# Editing a minibinder against a bacterial SMODS domain-containing nucleotidyltransferase

Target, a SMODS domain-containing nucleotidyltransferase: MSKRYGRITKALNQYFYNLDSKTANSLQVGSYGRFTGIRGISDLDMLYFLPATAWPRFRDRQSYLLQVVKTEIKKTFKNTDIRGDGQVVVVKFKNQEVEVVPVFSNEDGTFTYPDT

Starting binder: SFLDMTPEELIEFGRAIVAGSDSARRERILRRYERTVRRRARESGSREARRRAAIQLLANFLLALQ

All structures and binding effects described here were computed, not measured.

## The binder's C-terminal end

Round 1 made Q66W in the binder's terminal loop, and predicted affinity decreased sharply. Glutamine had rested against target L27; with tryptophan, the binder could not be placed reliably. The large indole may have been hard to accommodate. The starting design remained the parent, the best design so far and the basis for further edits.

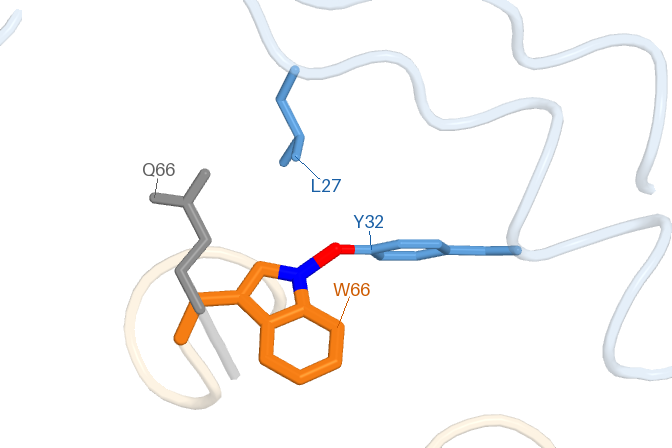
Q66W near target L27 and Y32, with the old side chain gray, the new one orange and target residues blue. Throughout, dashed lines are the polar contacts of just the one model drawn; some don't hold up in repeat predictions, and the text doesn't count them.

Round 2 tried A59H in helix 3, which came out far behind in the prediction. Alanine had sat against target F49 and F111, and the variant had no dependable binding pose. A bigger, polar ring probably fitted poorly where a methyl group had met these aromatics.

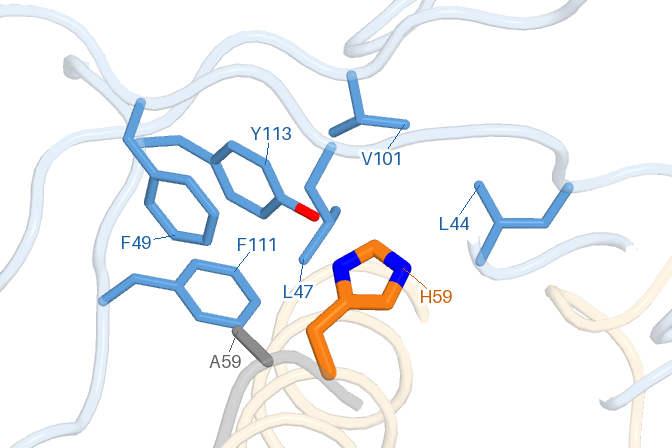
A59H among target L47, F49, V101 and F111.

In round 3, L63M in helix 3 improved the modelled interface and was carried forward. Methionine touched the same target residues as leucine: L27, F49 and F111. Its flexible, unbranched chain may have settled more comfortably on this hydrophobic patch. Elsewhere, binder E48 reached target T116 and binder R52 lost hydrogen bonds to the target backbone, so the cause remained uncertain.

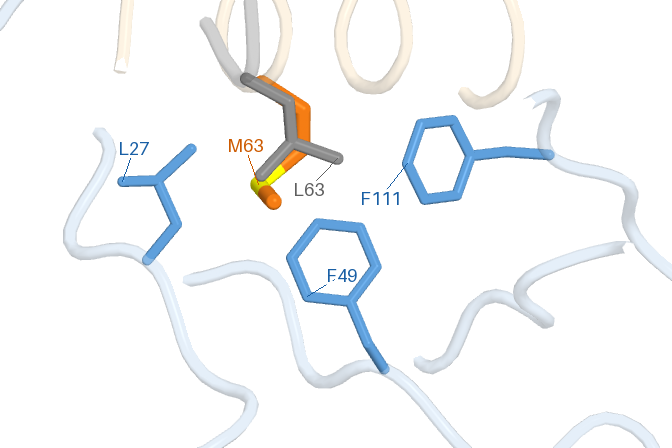
L63M beside target L27, F49 and F111.

## Around target Q87 and the neighbouring strands

Round 4 introduced R51N in helix 3, and computed binding went down steeply. Arginine had both lain against target Q87 and hydrogen-bonded to it. No trustworthy pose emerged with asparagine, which was plausibly too short to do the same.

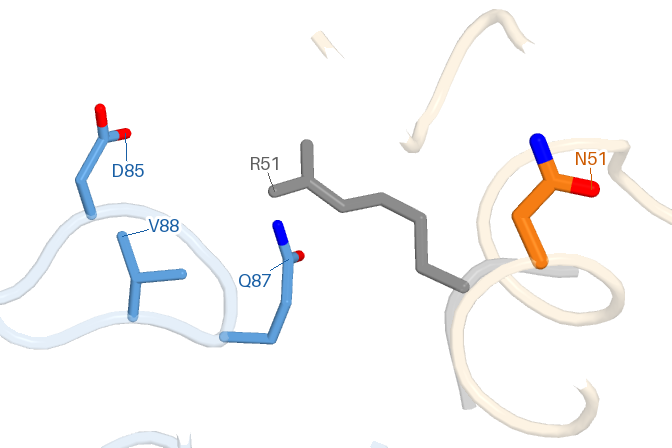
R51N near target D85, Q87 and V88.

With I17G/I55Y in round 5, the modelled interface deteriorated badly. Binder I17 in helix 1 had touched target Y32 and F35, while I55 in helix 3 had covered target V101, V103 and Y113. The variant's placement was uncertain. Glycine removes a side chain and can loosen a helix, and tyrosine may have crowded the valines; either could have been responsible.

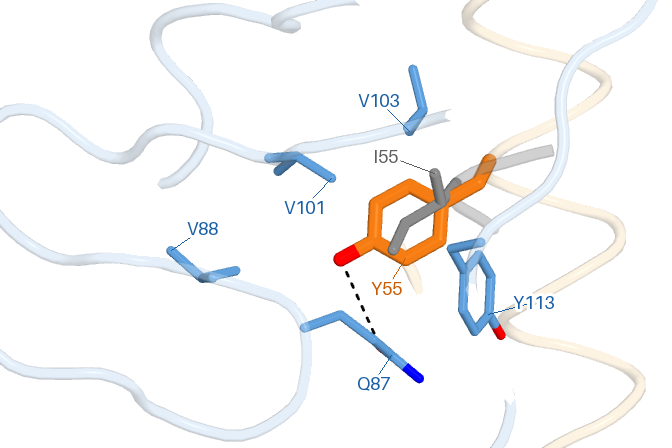
I55Y facing target V101, V103 and Y113.

Round 6 tested R51Q, and predicted affinity decreased. Glutamine only grazed target Q87, without arginine's hydrogen bond, and binder E48 lost its bond to target Q62. Both amides had now fallen behind, the shorter one further, suggesting that position 51 benefited from arginine's reach and perhaps its charge.

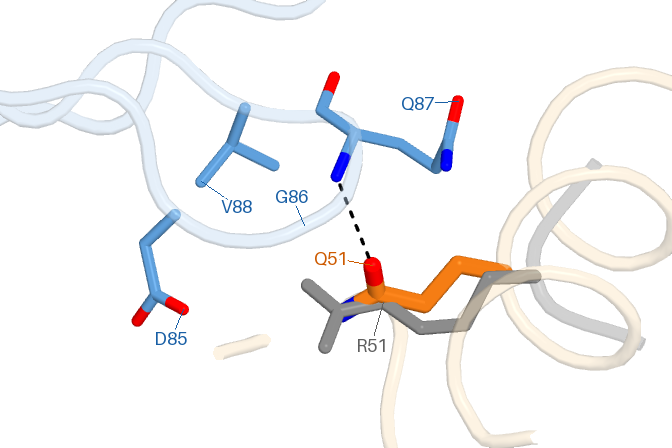
R51Q beside target D85, G86, Q87 and V88.

Round 7 combined L3F/E48N and came out far behind in the prediction. In the binder's N-terminal loop, residue 3 kept target V88 but traded hydrophobic V101 for polar Q87. In helix 3, asparagine removed a negative charge close to target D115, but also gave up the hydrogen bond to target Q62. Any relief from repulsion was apparently outweighed, though neither edit was tested alone.

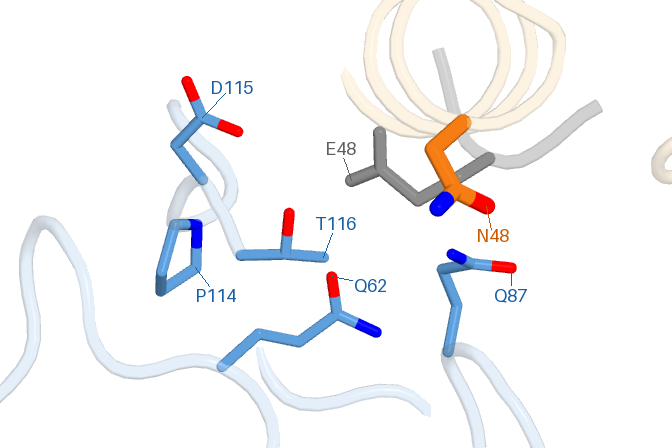
E48N near target Q62, Q87, D115 and T116.

E48I/A59M, in round 8, was expected to hurt greatly. No reliable complex was obtained. Isoleucine could not supply the side-chain bond from binder E48 to target Q62, and methionine added bulk against target F49 and F111. Crowding at position 59 would agree with round 2, but the pair did not isolate it.

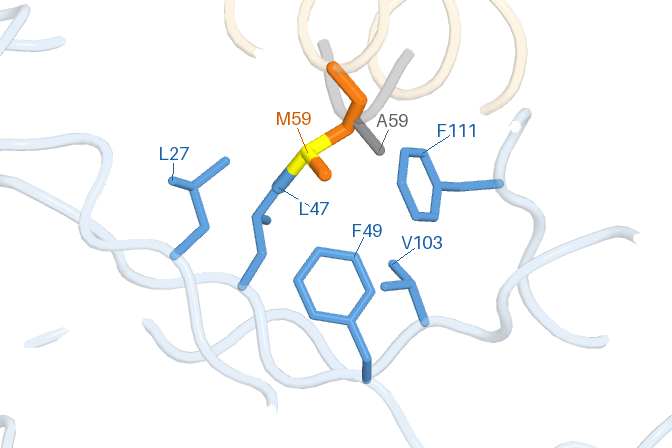
A59M among target L27, F49, V103 and F111.

## The N-terminal loop and the helical face

Round 9 made E9R/N60V, and computed binding dropped far below the parent's. Binder E9 in helix 1 had leaned on target I38, whereas arginine found no lasting partner. In helix 3, residue 60 went from brushing target T110 and F111 to packing against Y113. The whole binder shifted and its F2 lost target V29, I41 and D45, so the new hydrophobic contact came with losses elsewhere.

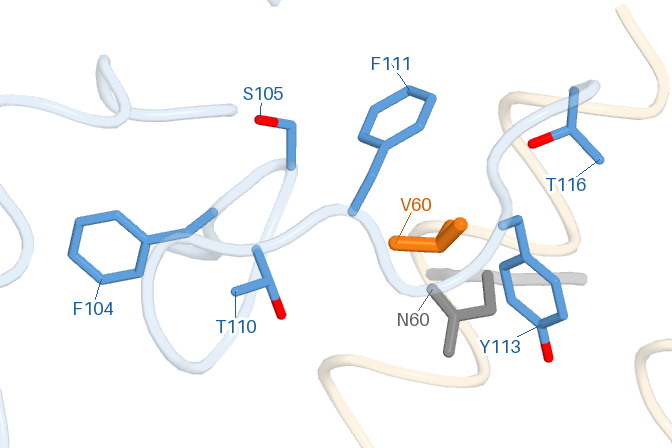
N60V with target F104, T110, F111 and Y113.

In round 10, R52S/M63F made the modelled interface deteriorate. Binder R52 in helix 3 had touched target Y113 and formed a salt bridge with D115; serine instead hydrogen-bonded to target Q62 and Q87. Phenylalanine at 63 kept target F49 and F111 but lost L27. The missing charge pair, the rigid ring or both may have been costly.

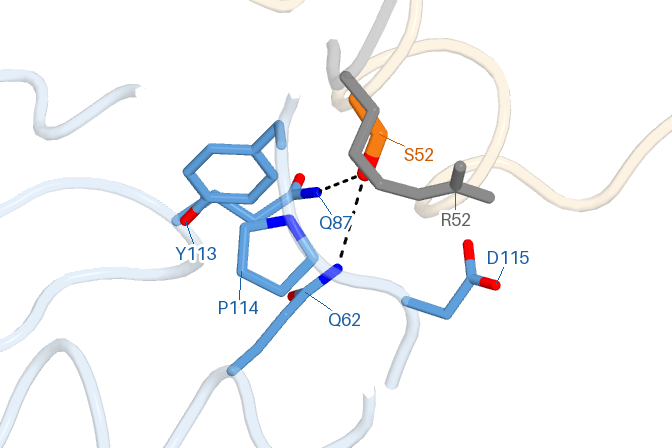
R52S near target Q62, Q87, Y113 and D115.

Round 11 brought L3M/E12D and a large decrease in predicted affinity. Binder residue 3 left target V88 and V101 for Q87, and the shorter acid at 12, in helix 1, lost a faint contact with target I38. The pose moved, separating binder F2 from target V29 and E99. Even these conservative edits appeared to unsettle the loop when combined.

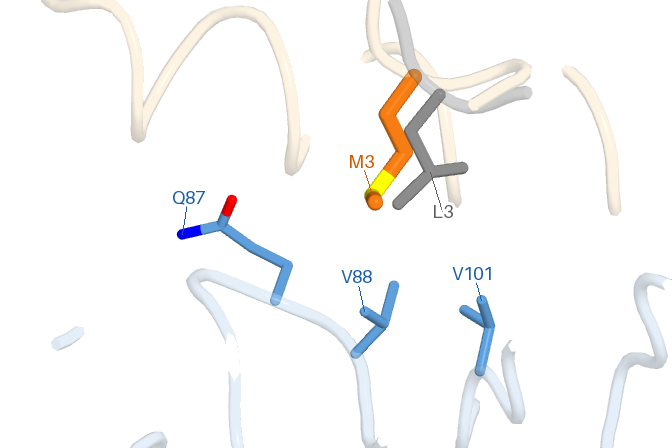
L3M beside target Q87, V88 and V101.

Round 12 paired F2L/L62Y, and computed binding went down markedly. In the N-terminal loop, F2 had nestled among target V29, I41, D45, L47, E99 and V101; leucine no longer reached I41, E99 or V101. In helix 3, residue 62 kept target L27 but left V29 for N25, S26 and F49, hydrogen-bonding to the N25 backbone. The binder shifted, perhaps because two hydrophobic anchors had changed together.

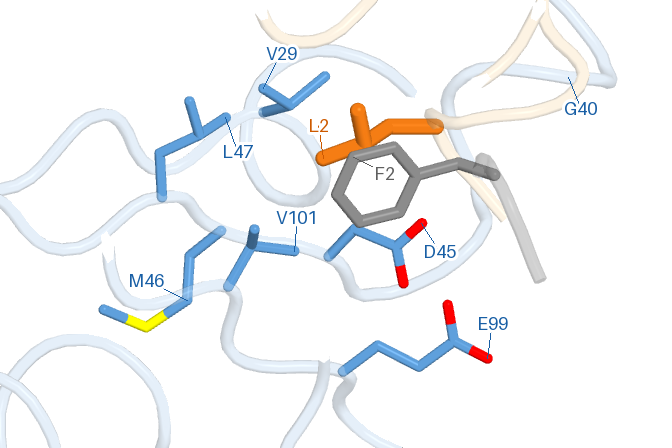
F2L among target V29, D45, M46, L47, E99 and V101.

L62H alone, in round 13, came out far behind in the prediction. Histidine retained target L27 but exchanged V29 for F49, and binder F2 lost its backbone hydrogen bond to target E99. Like tyrosine, this polar ring seemed a poor substitute for an aliphatic chain beside target V29.

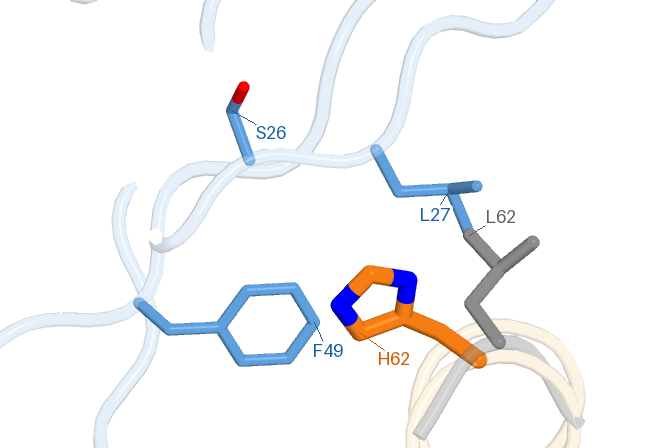
L62H near target S26, L27 and F49, with the old binder laid onto the new pose.

## The hydrophobic patch and its polar margins

Round 14 made Q56E/M63V, and predicted affinity increased, so this became the parent. In helix 3, residue 56 stayed against target T112 while its hydrogen bond moved from the backbone of target F111 to that of Y113. Valine at 63 held target F49 and F111 but lost L27. Glutamate is a good acceptor for a backbone NH, which may have helped, although the two edits' contributions could not be separated.

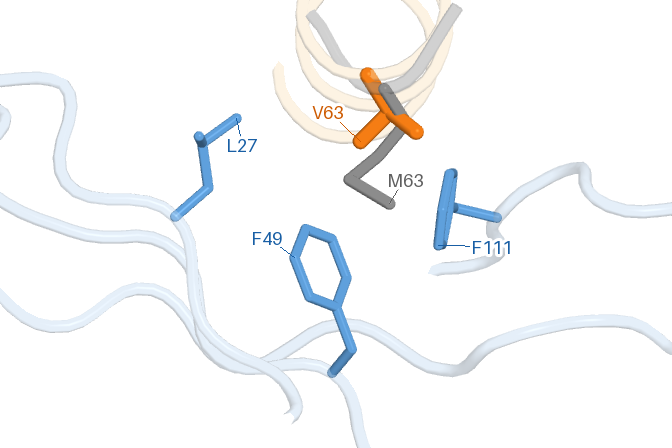
M63V beside target L27, F49 and F111.

In round 15, L3N caused the modelled interface to deteriorate severely. Leucine had only skimmed target Q87 and V88 in this parent, and asparagine lightly touched target D85, G86 and Q87. Binder I55 also lost target V103. These small changes hardly explained so large an effect, though a polar amide would be a poor partner for target V88.

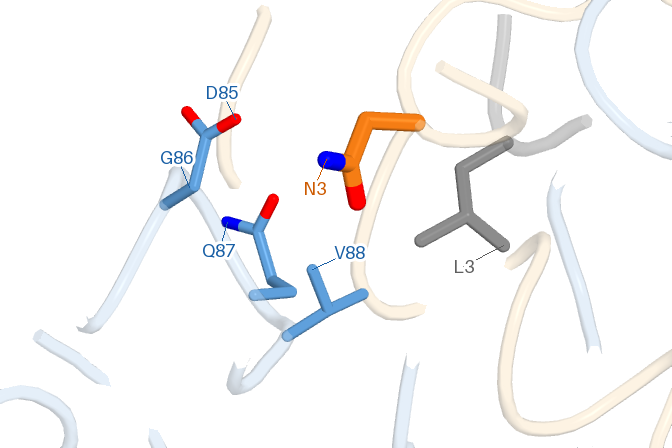
L3N near target D85, G86, Q87 and V88.

Round 16 tried S1N/R51D, which was expected to hurt substantially. At the binder's N-terminus, a slight contact with target D43 became a backbone hydrogen bond. Aspartate at 51 lost the bond to target Q87 and scarcely reached it. This matched the earlier replacements of R51, though S1N may have contributed.

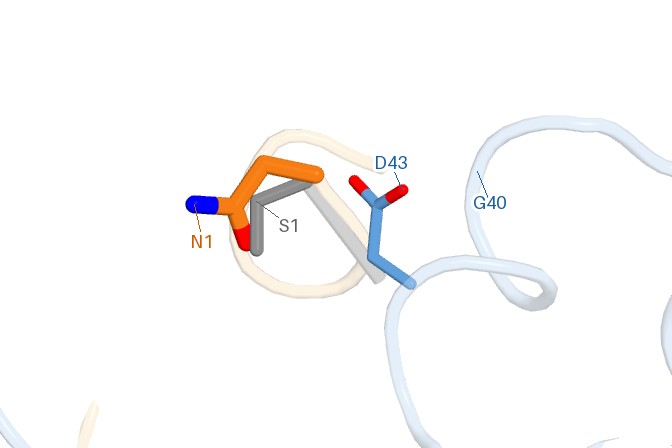
S1N beside target G40 and D43.

Round 17 tested L62M; computed binding was essentially unchanged, and the parent was kept. Methionine preserved leucine's contacts with target V29 and Y32 and added L27. A flexible hydrophobic chain thus seemed acceptable where polar rings had fared poorly, but the extra contact brought no clear gain.

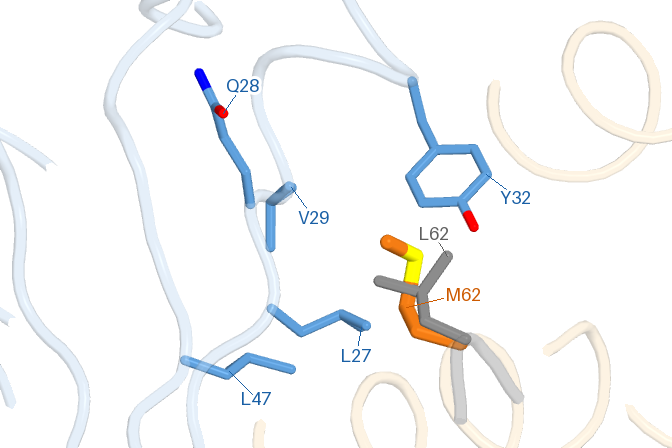
L62M among target L27, V29, Y32 and L47.

Round 18 made A16S/V63M, which came out ahead in the prediction and was kept. Serine in helix 1 touched target T36, as alanine had, and methionine met target F49 and F111, as valine had. Binder S1 regained its bond to target E99, and binder F2 regained target V29 and D45. Those contacts had also returned in round 17 without benefit, so they did not explain the result. A better methionine fit would echo round 3, but serine may have shared the credit.

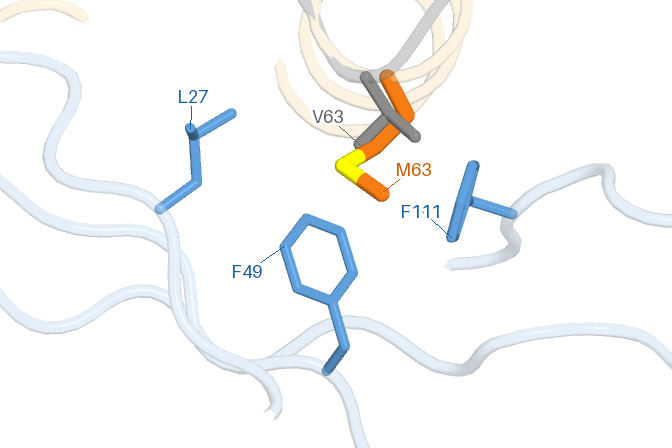
V63M beside target L27, F49 and F111.

## The interface as a whole

The best design came from round 18. It carried A16S/Q56E/L63M relative to the start and finished far ahead of it in predicted affinity, with a confidently modelled interface.

Final binder: SFLDMTPEELIEFGRSIVAGSDSARRERILRRYERTVRRRARESGSREARRRAAIELLANFLMALQ

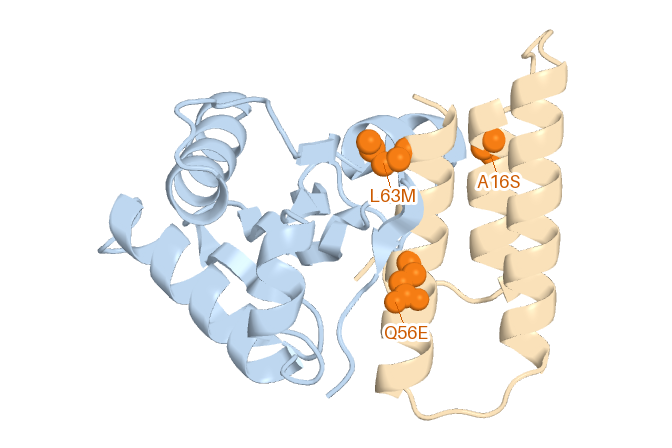
The final complex, with the target pale blue, the binder pale orange and side chains that differ from the start as orange spheres.

The predictions favored a broad hydrophobic face on the binder. In the N-terminal loop, aromatic F2 lay among target V29, I41 and V101, with leucine at 3 beside target V88. In helix 1, F13 and I17 covered target Y32. Helix 3 supplied isoleucine at 55 against target V101, V103 and Y113, small alanine at 59, leucine or methionine at 62, and preferably methionine at 63 against target F49 and F111.

Around that face, the favored polar groups were a long arginine at 51 reaching target Q87 and, on evidence from paired edits only, arginine at 52 for target D115, glutamate at 56 for the target Y113 backbone and serine at 16 beside target T36.

The predictions argued against bulk at binder position 59, tryptophan at 66, polar rings at 62, asparagine at 3 and shorter side chains at 51. They also disfavored every variant that shifted the binder's pose, even when it gained new contacts.